Side-chain changes in a minibinder against adenylate kinase

The target was adenylate kinase: MNLQRDRSAWLHGPEHRCQQPPPHVTQPRRIVLLGAPGVGKGTQAALLSAALGACHLSTGDIFRLARATSPRDLTPAMHVAIERMGRGELVSDETVLLIVRERLSCLTCRGGFLLDGFPRTVPQAAALDVLLQHAGVGIDAIISYELPEPEIIARIGGRRTCPLCKAVFHTQLRAPRRAGYCDTCGTELVLRDDDQPGAVHVRQNAYLESTAPLLAYYSNQGLLVHVSATGTPEEVFARSSLALATFFGS

The starting minibinder was: DEELKEVEVILRDGFVIELKVKASDVTKDSIRAVLARFLFYYFDDDFDEFDIFFVKRRGGSYRIRVEE

Here is the predicted structure of the unmutated complex.
Amino acid sequence: MNLQRDRSAWLHGPEHRCQQPPPHVTQPRRIVLLGAPGVGKGTQAALLSAALGACHLSTGDIFRLARATSPRDLTPAMHVAIERMGRGELVSDETVLLIVRERLSCLTCRGGFLLDGFPRTVPQAAALDVLLQHAGVGIDAIISYELPEPEIIARIGGRRTCPLCKAVFHTQLRAPRRAGYCDTCGTELVLRDDDQPGAVHVRQNAYLESTAPLLAYYSNQGLLVHVSATGTPEEVFARSSLALATFFGS
Amino acid sequence: DEELKEVEVILRDGFVIELKVKASDVTKDSIRAVLARFLFYYFDDDFDEFDIFFVKRRGGSYRIRVEE
């Protein structure tokens, strides 16, 4: 059974409220999730959300929704973000902070949170710290999901894509009924150019260059928890649970 | 040379992003690096969910399709 938390206030911003109260959580936790593309962070966010009762707060979801929103329904900060996005530009740290501040009720929610996609820079992290301090709460831990590049390459190397209908399979995780062929149209599946080792290397390097200062920032605060993303989602989740229990002193 | 070329990136929902890259860097790897930083920043994107297609337009411009 999928017991989804109501995220209306997070997705839509300051004029929206969640209609379902968060579950009662004896000790709410406010956690930031970090991880390179391909480590499976989204799967872990869903598992942790269910286990902790914390709402999964993804800024990526906000930006995806805003792309489909009429410009007249966007706040000024979000309007700036969508315009810069269309020009291939990153928004300023100040604009992203305004967007997150529009959702302050979610950051102070009695259920806690799993924050994903923000912060992305040290200035954003510092500003988040100030925002939470003024609201009387704080971050309890940062989880960094880590997977060595060879394992990322191997994991993505199992992906197969139908060139005709674009359906995606994985030789181990979502195998087609007939090996090597699309379930829908019967077309021979391919390994995409973007799933080749060289392409994965480029994406991994972009992540490491952009994220290293943020990891150092949180490590210096004593908040950083490293979790290996090797293995099945269940194995990674067990490591997350153990690491958090150890970190919080249980 | 420092001449900038426009690369159109088209998301699955039809949203268009105009990237500007150096002419000397109009290669798959250079465009992937720009896209990786951009997609990660906005969407915390796990490239597992994206297809990137290069479509060269007349006049040297590129069209890239990114699907979620």

Binding was never measured, and every structure and outcome described here is a computed prediction.

The first candidate carried V16D, in the binder's second strand, where valine only grazed target G86. Predicted affinity was about the same, so the starting design remained the baseline. Aspartate was equally peripheral, suggesting that this side chain contributed little to the interface.

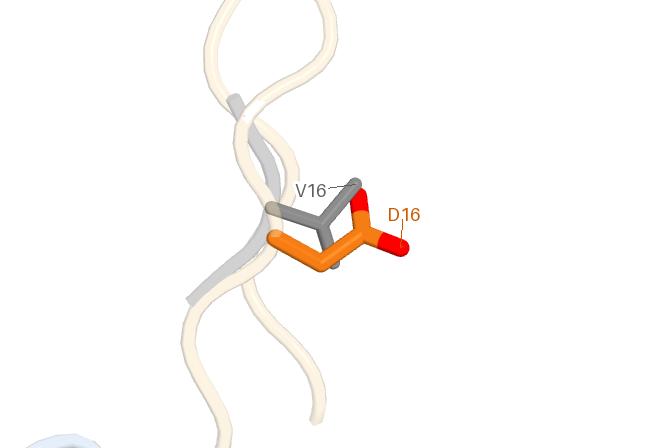
V16D is shown with the old side chain in gray and the new one in orange; target residues, blue in close-ups, were too distant to draw here. In every panel, a dashed line is a polar contact in that particular model; the text goes by what most predictions agree on, which may be fewer bonds.

D13F replaced a loop aspartate that formed a salt bridge with target R67. The substitution was computed to be neutral and was not kept. Phenylalanine packed against the same arginine. Because arginine can pair with either an acid or an aromatic ring, one interaction may have made up for the other.

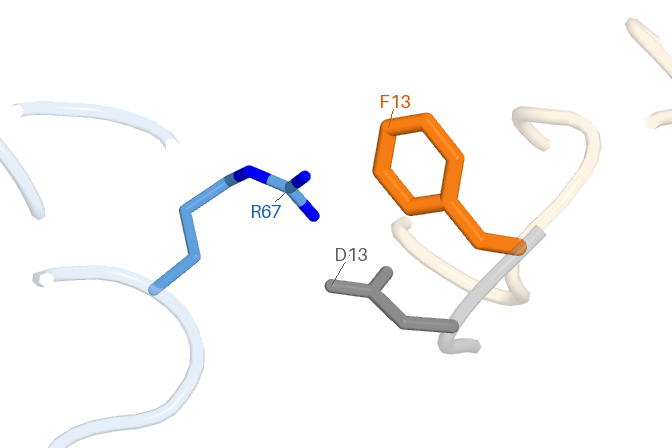
D13F is shown beside target R67.

Y41Q changed a tyrosine in the first helix that lay against target L90, V91 and R120 and hydrogen-bonded to Q124 and the V91 backbone. Predicted affinity was lower. Glutamine kept the V91 hydrogen bond and added a backbone bond to R120, but lost the V91 packing and the link to Q124. The long aromatic side chain probably joined these partners in a way glutamine could not.

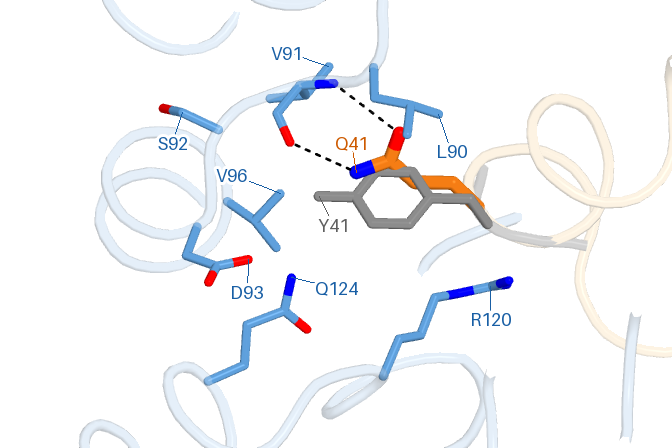
Y41Q is shown among target L90, V91, R120 and Q124.

F53D altered a third-strand residue with no consistent target contact. Predicted binding hardly moved, and the baseline stayed. Aspartate found no steady partner either, which likely explains why such a different side chain was tolerated.

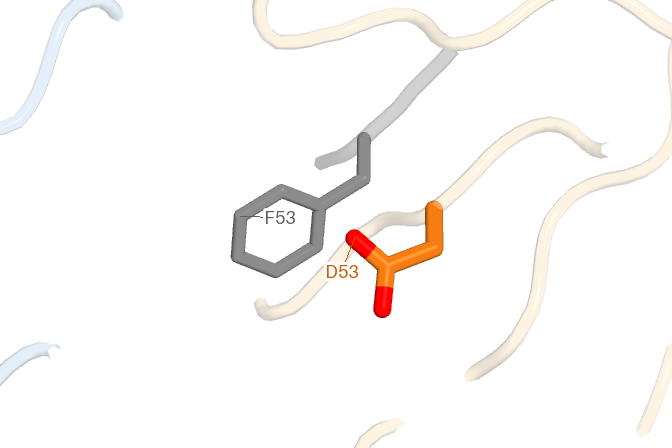
F53D is shown with the old binder overlaid on the new pose and no target residue near enough to draw.

F43W enlarged a ring at the end of the first helix that nestled among target F63, R64, R67 and M85, while its backbone hydrogen-bonded to R64. This candidate was expected to be a weaker binder. Tryptophan retained only the contact with R67, suggesting that its double ring fitted the space poorly.

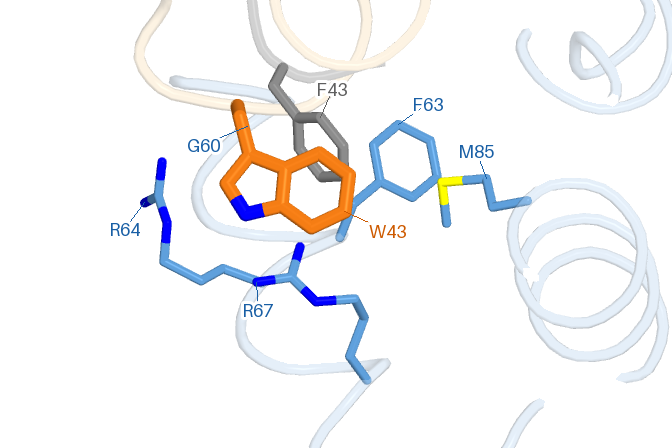
F43W is shown with target F63, R64, R67 and M85.

D51R reversed the charge of a third-strand aspartate that touched target R192 and formed a salt bridge with it. Predicted affinity was essentially unchanged, and aspartate stayed. The new arginine still rested against R192 without the bridge, so that charge pair appeared dispensable.

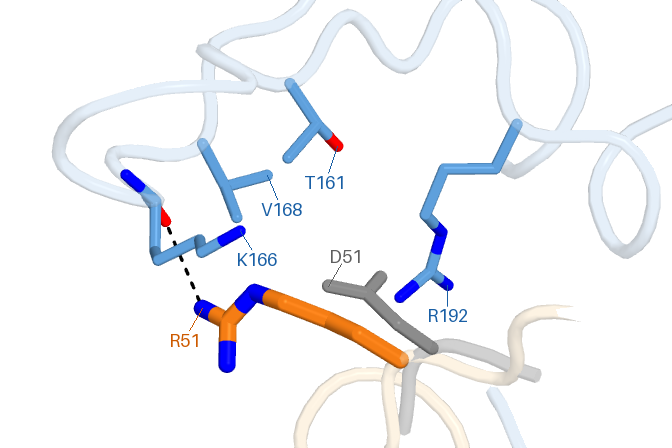
D51R is shown near target K166 and R192.

Y42M replaced a first-helix tyrosine that contacted target F63, M85, E89, L90 and V91 and hydrogen-bonded to the E89 and V91 backbones. It was computed to be unfavorable. Methionine still reached F63, M85 and V91 but lost the hydrogen bonds. This site seemed to reward a ring with a polar tip over hydrophobic bulk alone.

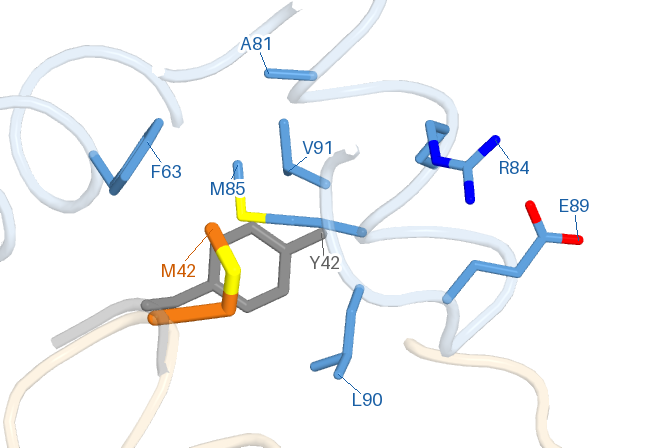
Y42M is shown with target F63, M85, E89, L90 and V91.

L11F+F15H+D44H altered both the strands and a loop. Binder L11 had touched target R67, while binder F15 covered target R67, I82, M85 and G86. Binder D44 formed salt bridges with target K41 and R120 but sat near the target's acidic D116. Predicted affinity was far lower. The binder could not be placed reliably, so no new contacts could be read and no single substitution could be blamed.

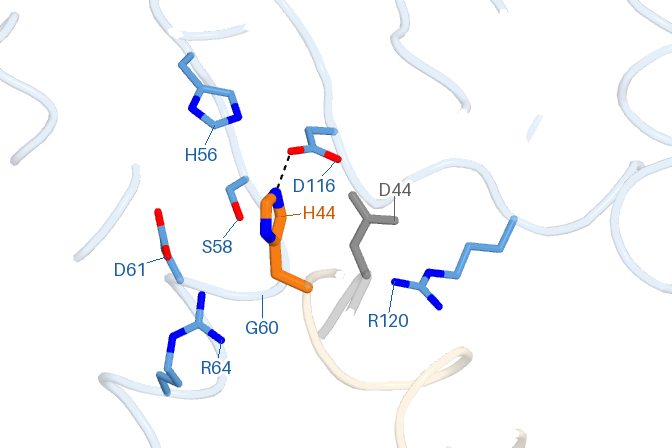
D44H is shown with target D61, R64, D116 and R120.

F40I exchanged a first-helix ring that leaned on target P37, R120 and Y207. The candidate was comparable by the score and was set aside. Isoleucine packed against target P37, A206 and Y207 and preserved a backbone hydrogen bond to R120. An aliphatic side chain could apparently cover this patch about as well as a ring.

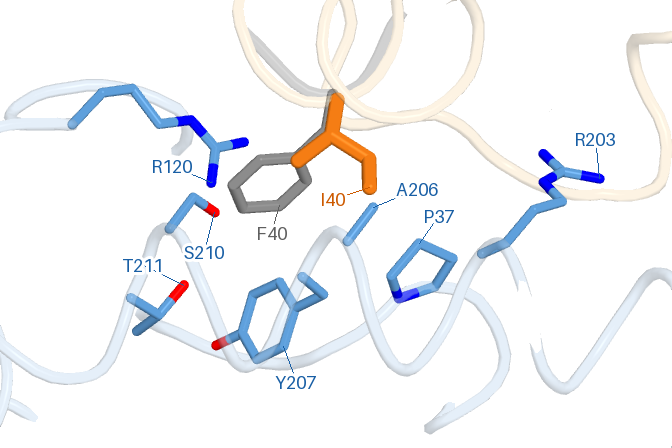
F40I is shown with target P37, R120, A206 and Y207.

D51A trimmed away the acid that paired with target R192. It had no clear effect on predicted binding, leaving the baseline in place. Alanine kept the packing without the salt bridge. Together with D51R, this suggested that charge mattered little here, perhaps because water competes well for surface charges.

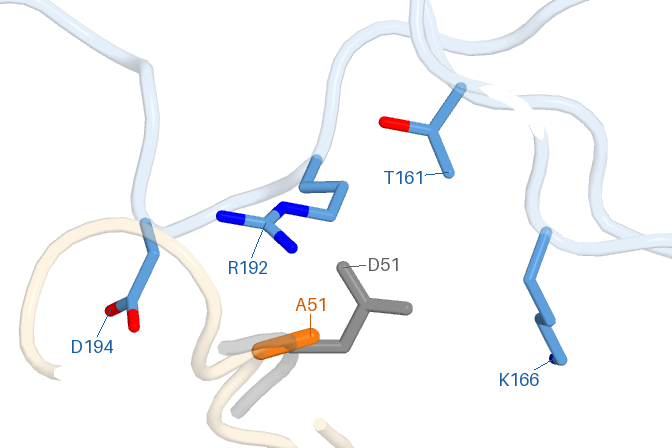
D51A is shown near target K166, R192 and D194.

F40Y+F43Y+D44G changed the ring on target P37, R120 and Y207, the ring among target F63, R64, R67 and M85, and the acid paired with target K41 and R120. The combination was predicted to strengthen binding and became the baseline. Binder Y40 kept its packing and made a side-chain hydrogen bond to target R120. Binder Y43 lay against target G60, F63 and R64 and hydrogen-bonded to R67. The glycine made almost no contact, while binder D45 took over the salt bridge to target K41. The added hydroxyls and less repulsion from target D116 may have helped, but no substitution was tested alone.

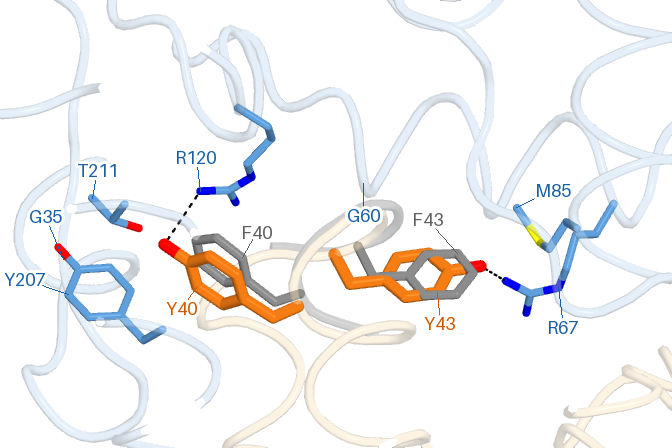
F40Y and F43Y are shown with target G60, R67, R120 and Y207.

D46E lengthened a second-helix acid that now packed against target R64 and formed a salt bridge with it, close to the like-charged target D61. Predicted affinity was higher, and the substitution was carried forward. Glutamate kept the bridge, although it lay near target D116 as well as D61. Elsewhere, binder D48 gained a salt bridge to target R159, and binder Y40 a backbone hydrogen bond to target R120. The extra reach may have let its neighbors settle, since its own contacts did not explain the gain.

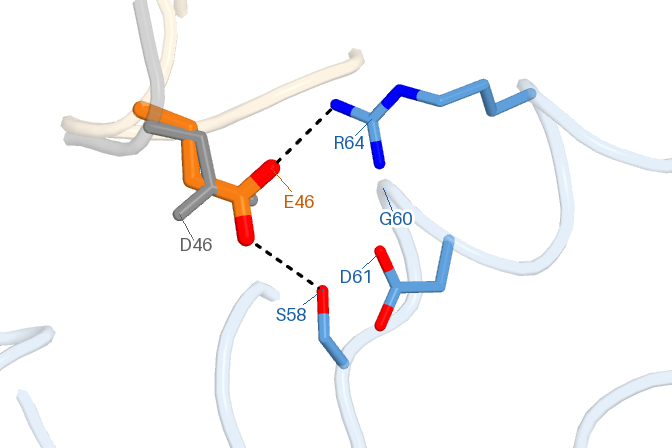
D46E is shown with target S58, G60, D61 and R64.

A33G+G44Q+E68Q replaced a first-helix alanine that brushed target V202, the loop glycine near target R120, and the terminal glutamate that formed salt bridges with target R64 and R67. The candidate was far inferior by the score. The binder shifted, its Q44 pressed against target G117, and its G33 and Q68 held no steady contacts. Lost charge pairs, a crowded loop and a helix loosened by glycine were all plausible causes that could not be separated.

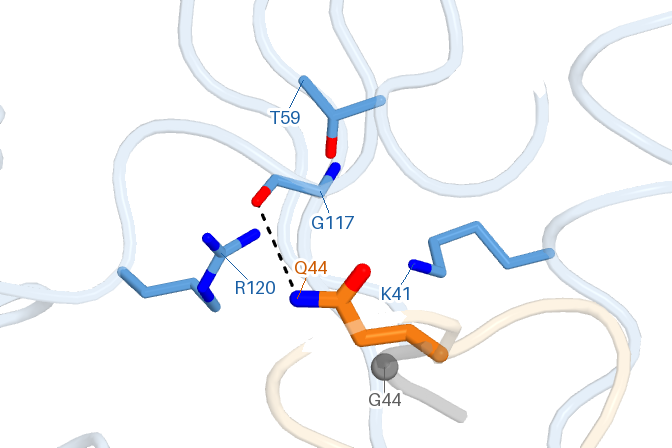
G44Q is shown with target K41, T59, G117 and R120.

Y41Q was then tried on the updated baseline, where the tyrosine packed against target L90 and R120 and hydrogen-bonded to Q124 and the V91 backbone. It was predicted to weaken binding sharply. Glutamine was left with L90 packing and a backbone bond to R120, and binder Y40 lost its side-chain bond to that arginine. This time the bond to target V91 also disappeared, which may account for the larger penalty.

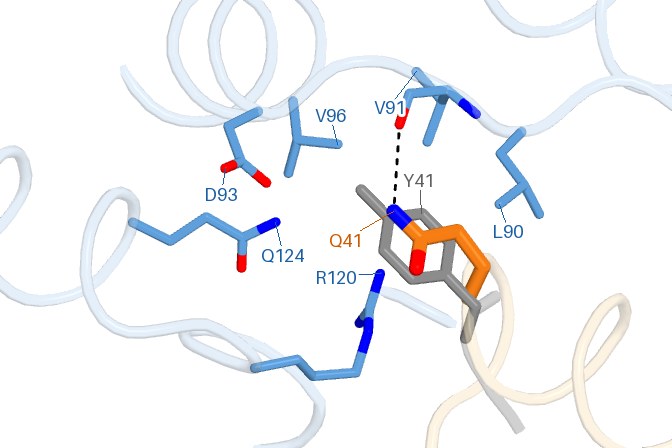
Y41Q is shown with target L90, V91, V96, R120 and Q124.

F47M replaced a second-helix ring resting on target P37 and R203. It was computed to be favorable and joined the baseline. Methionine touched the same residues, while binder Y41 gained a backbone hydrogen bond to target R120. A flexible chain may have fitted more comfortably than a rigid ring, though the contacts offered little evidence.

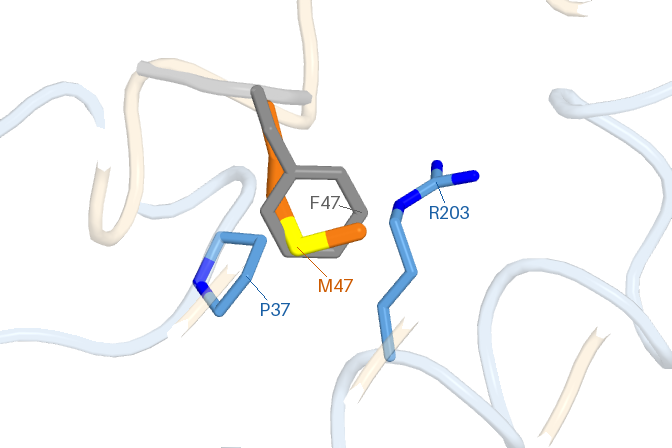
F47M is shown beside target P37 and R203.

R32H changed a first-helix arginine that formed salt bridges with target D193 and D194 and touched A199. This candidate was expected to be a much weaker binder. Histidine packed against D194 and A199, but the bridges were gone. Being shorter and mostly uncharged at neutral pH, it probably could not complement this acidic patch.

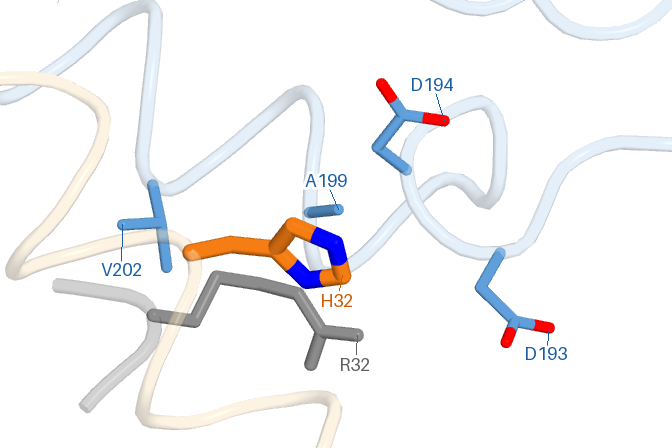
R32H is shown with target D193, D194, A199 and V202.

L11I+E18N+Y40M altered a first-strand leucine lying on target R67, a second-strand glutamate bonded backbone to backbone with target G86, and the tyrosine on target P37, R120 and Y207. The set was computed to be strongly unfavorable. Isoleucine scarcely reached R67, asparagine preserved the backbone bond, and methionine packed against target P37, A206 and Y207 without the side-chain bond to R120. Looser contact with these arginines may have contributed. However, similar packing had been tolerated in F40I, so Y40M could not be singled out.

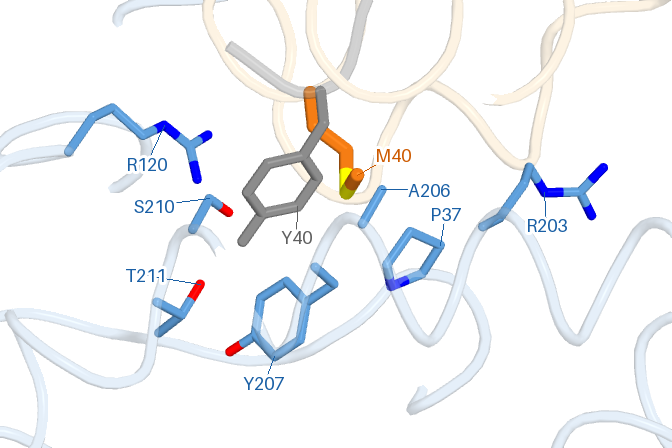
Y40M is shown with target P37, R120, A206 and Y207.

The best design overall carried F40Y+F43Y+D44G+D46E+F47M. Its interface was modelled with confidence, and its predicted affinity was far higher than that of the starting design.

Its sequence was: DEELKEVEVILRDGFVIELKVKASDVTKDSIRAVLARFLYYYYGDEMDEFDIFFVKRRGGSYRIRVEE

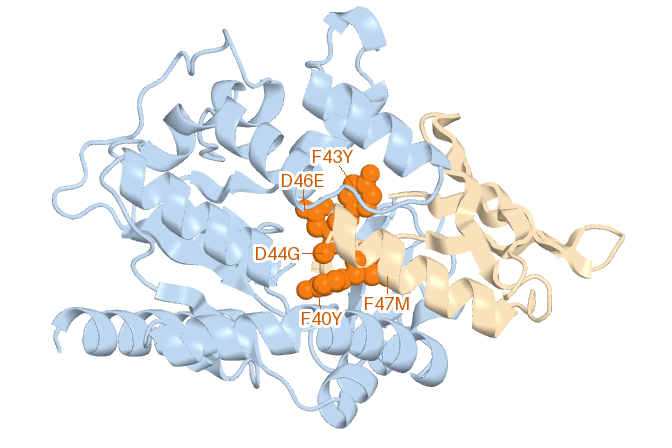
The final complex is shown with the target in pale blue, the binder in pale orange and the side chains that differ from the start as orange spheres.

Against this target, the predictions favored an interface built on the aromatic end of the binder's first helix. Tyrosines at binder positions 41 and 42 combined packing with hydrogen bonds around target E89, L90, V91 and Q124. Binder position 40 accepted phenylalanine or isoleucine, and position 43 suited a single ring. The best arrangement had tyrosine at both with glycine at 44, a preference established only for the group.

Around this core, the predictions favored binder R32 facing target D193 and D194, binder E46 reaching target R64, and binder M47 against target P37 and R203. Binder positions 13, 16, 51 and 53 tolerated the substitutions tried but gained nothing from them. The computed outcomes argued against replacing the binder's tyrosines at 41 and 42, enlarging position 43 to tryptophan, removing the long cationic side chain at 32 and, less certainly, putting a bulky residue at 44.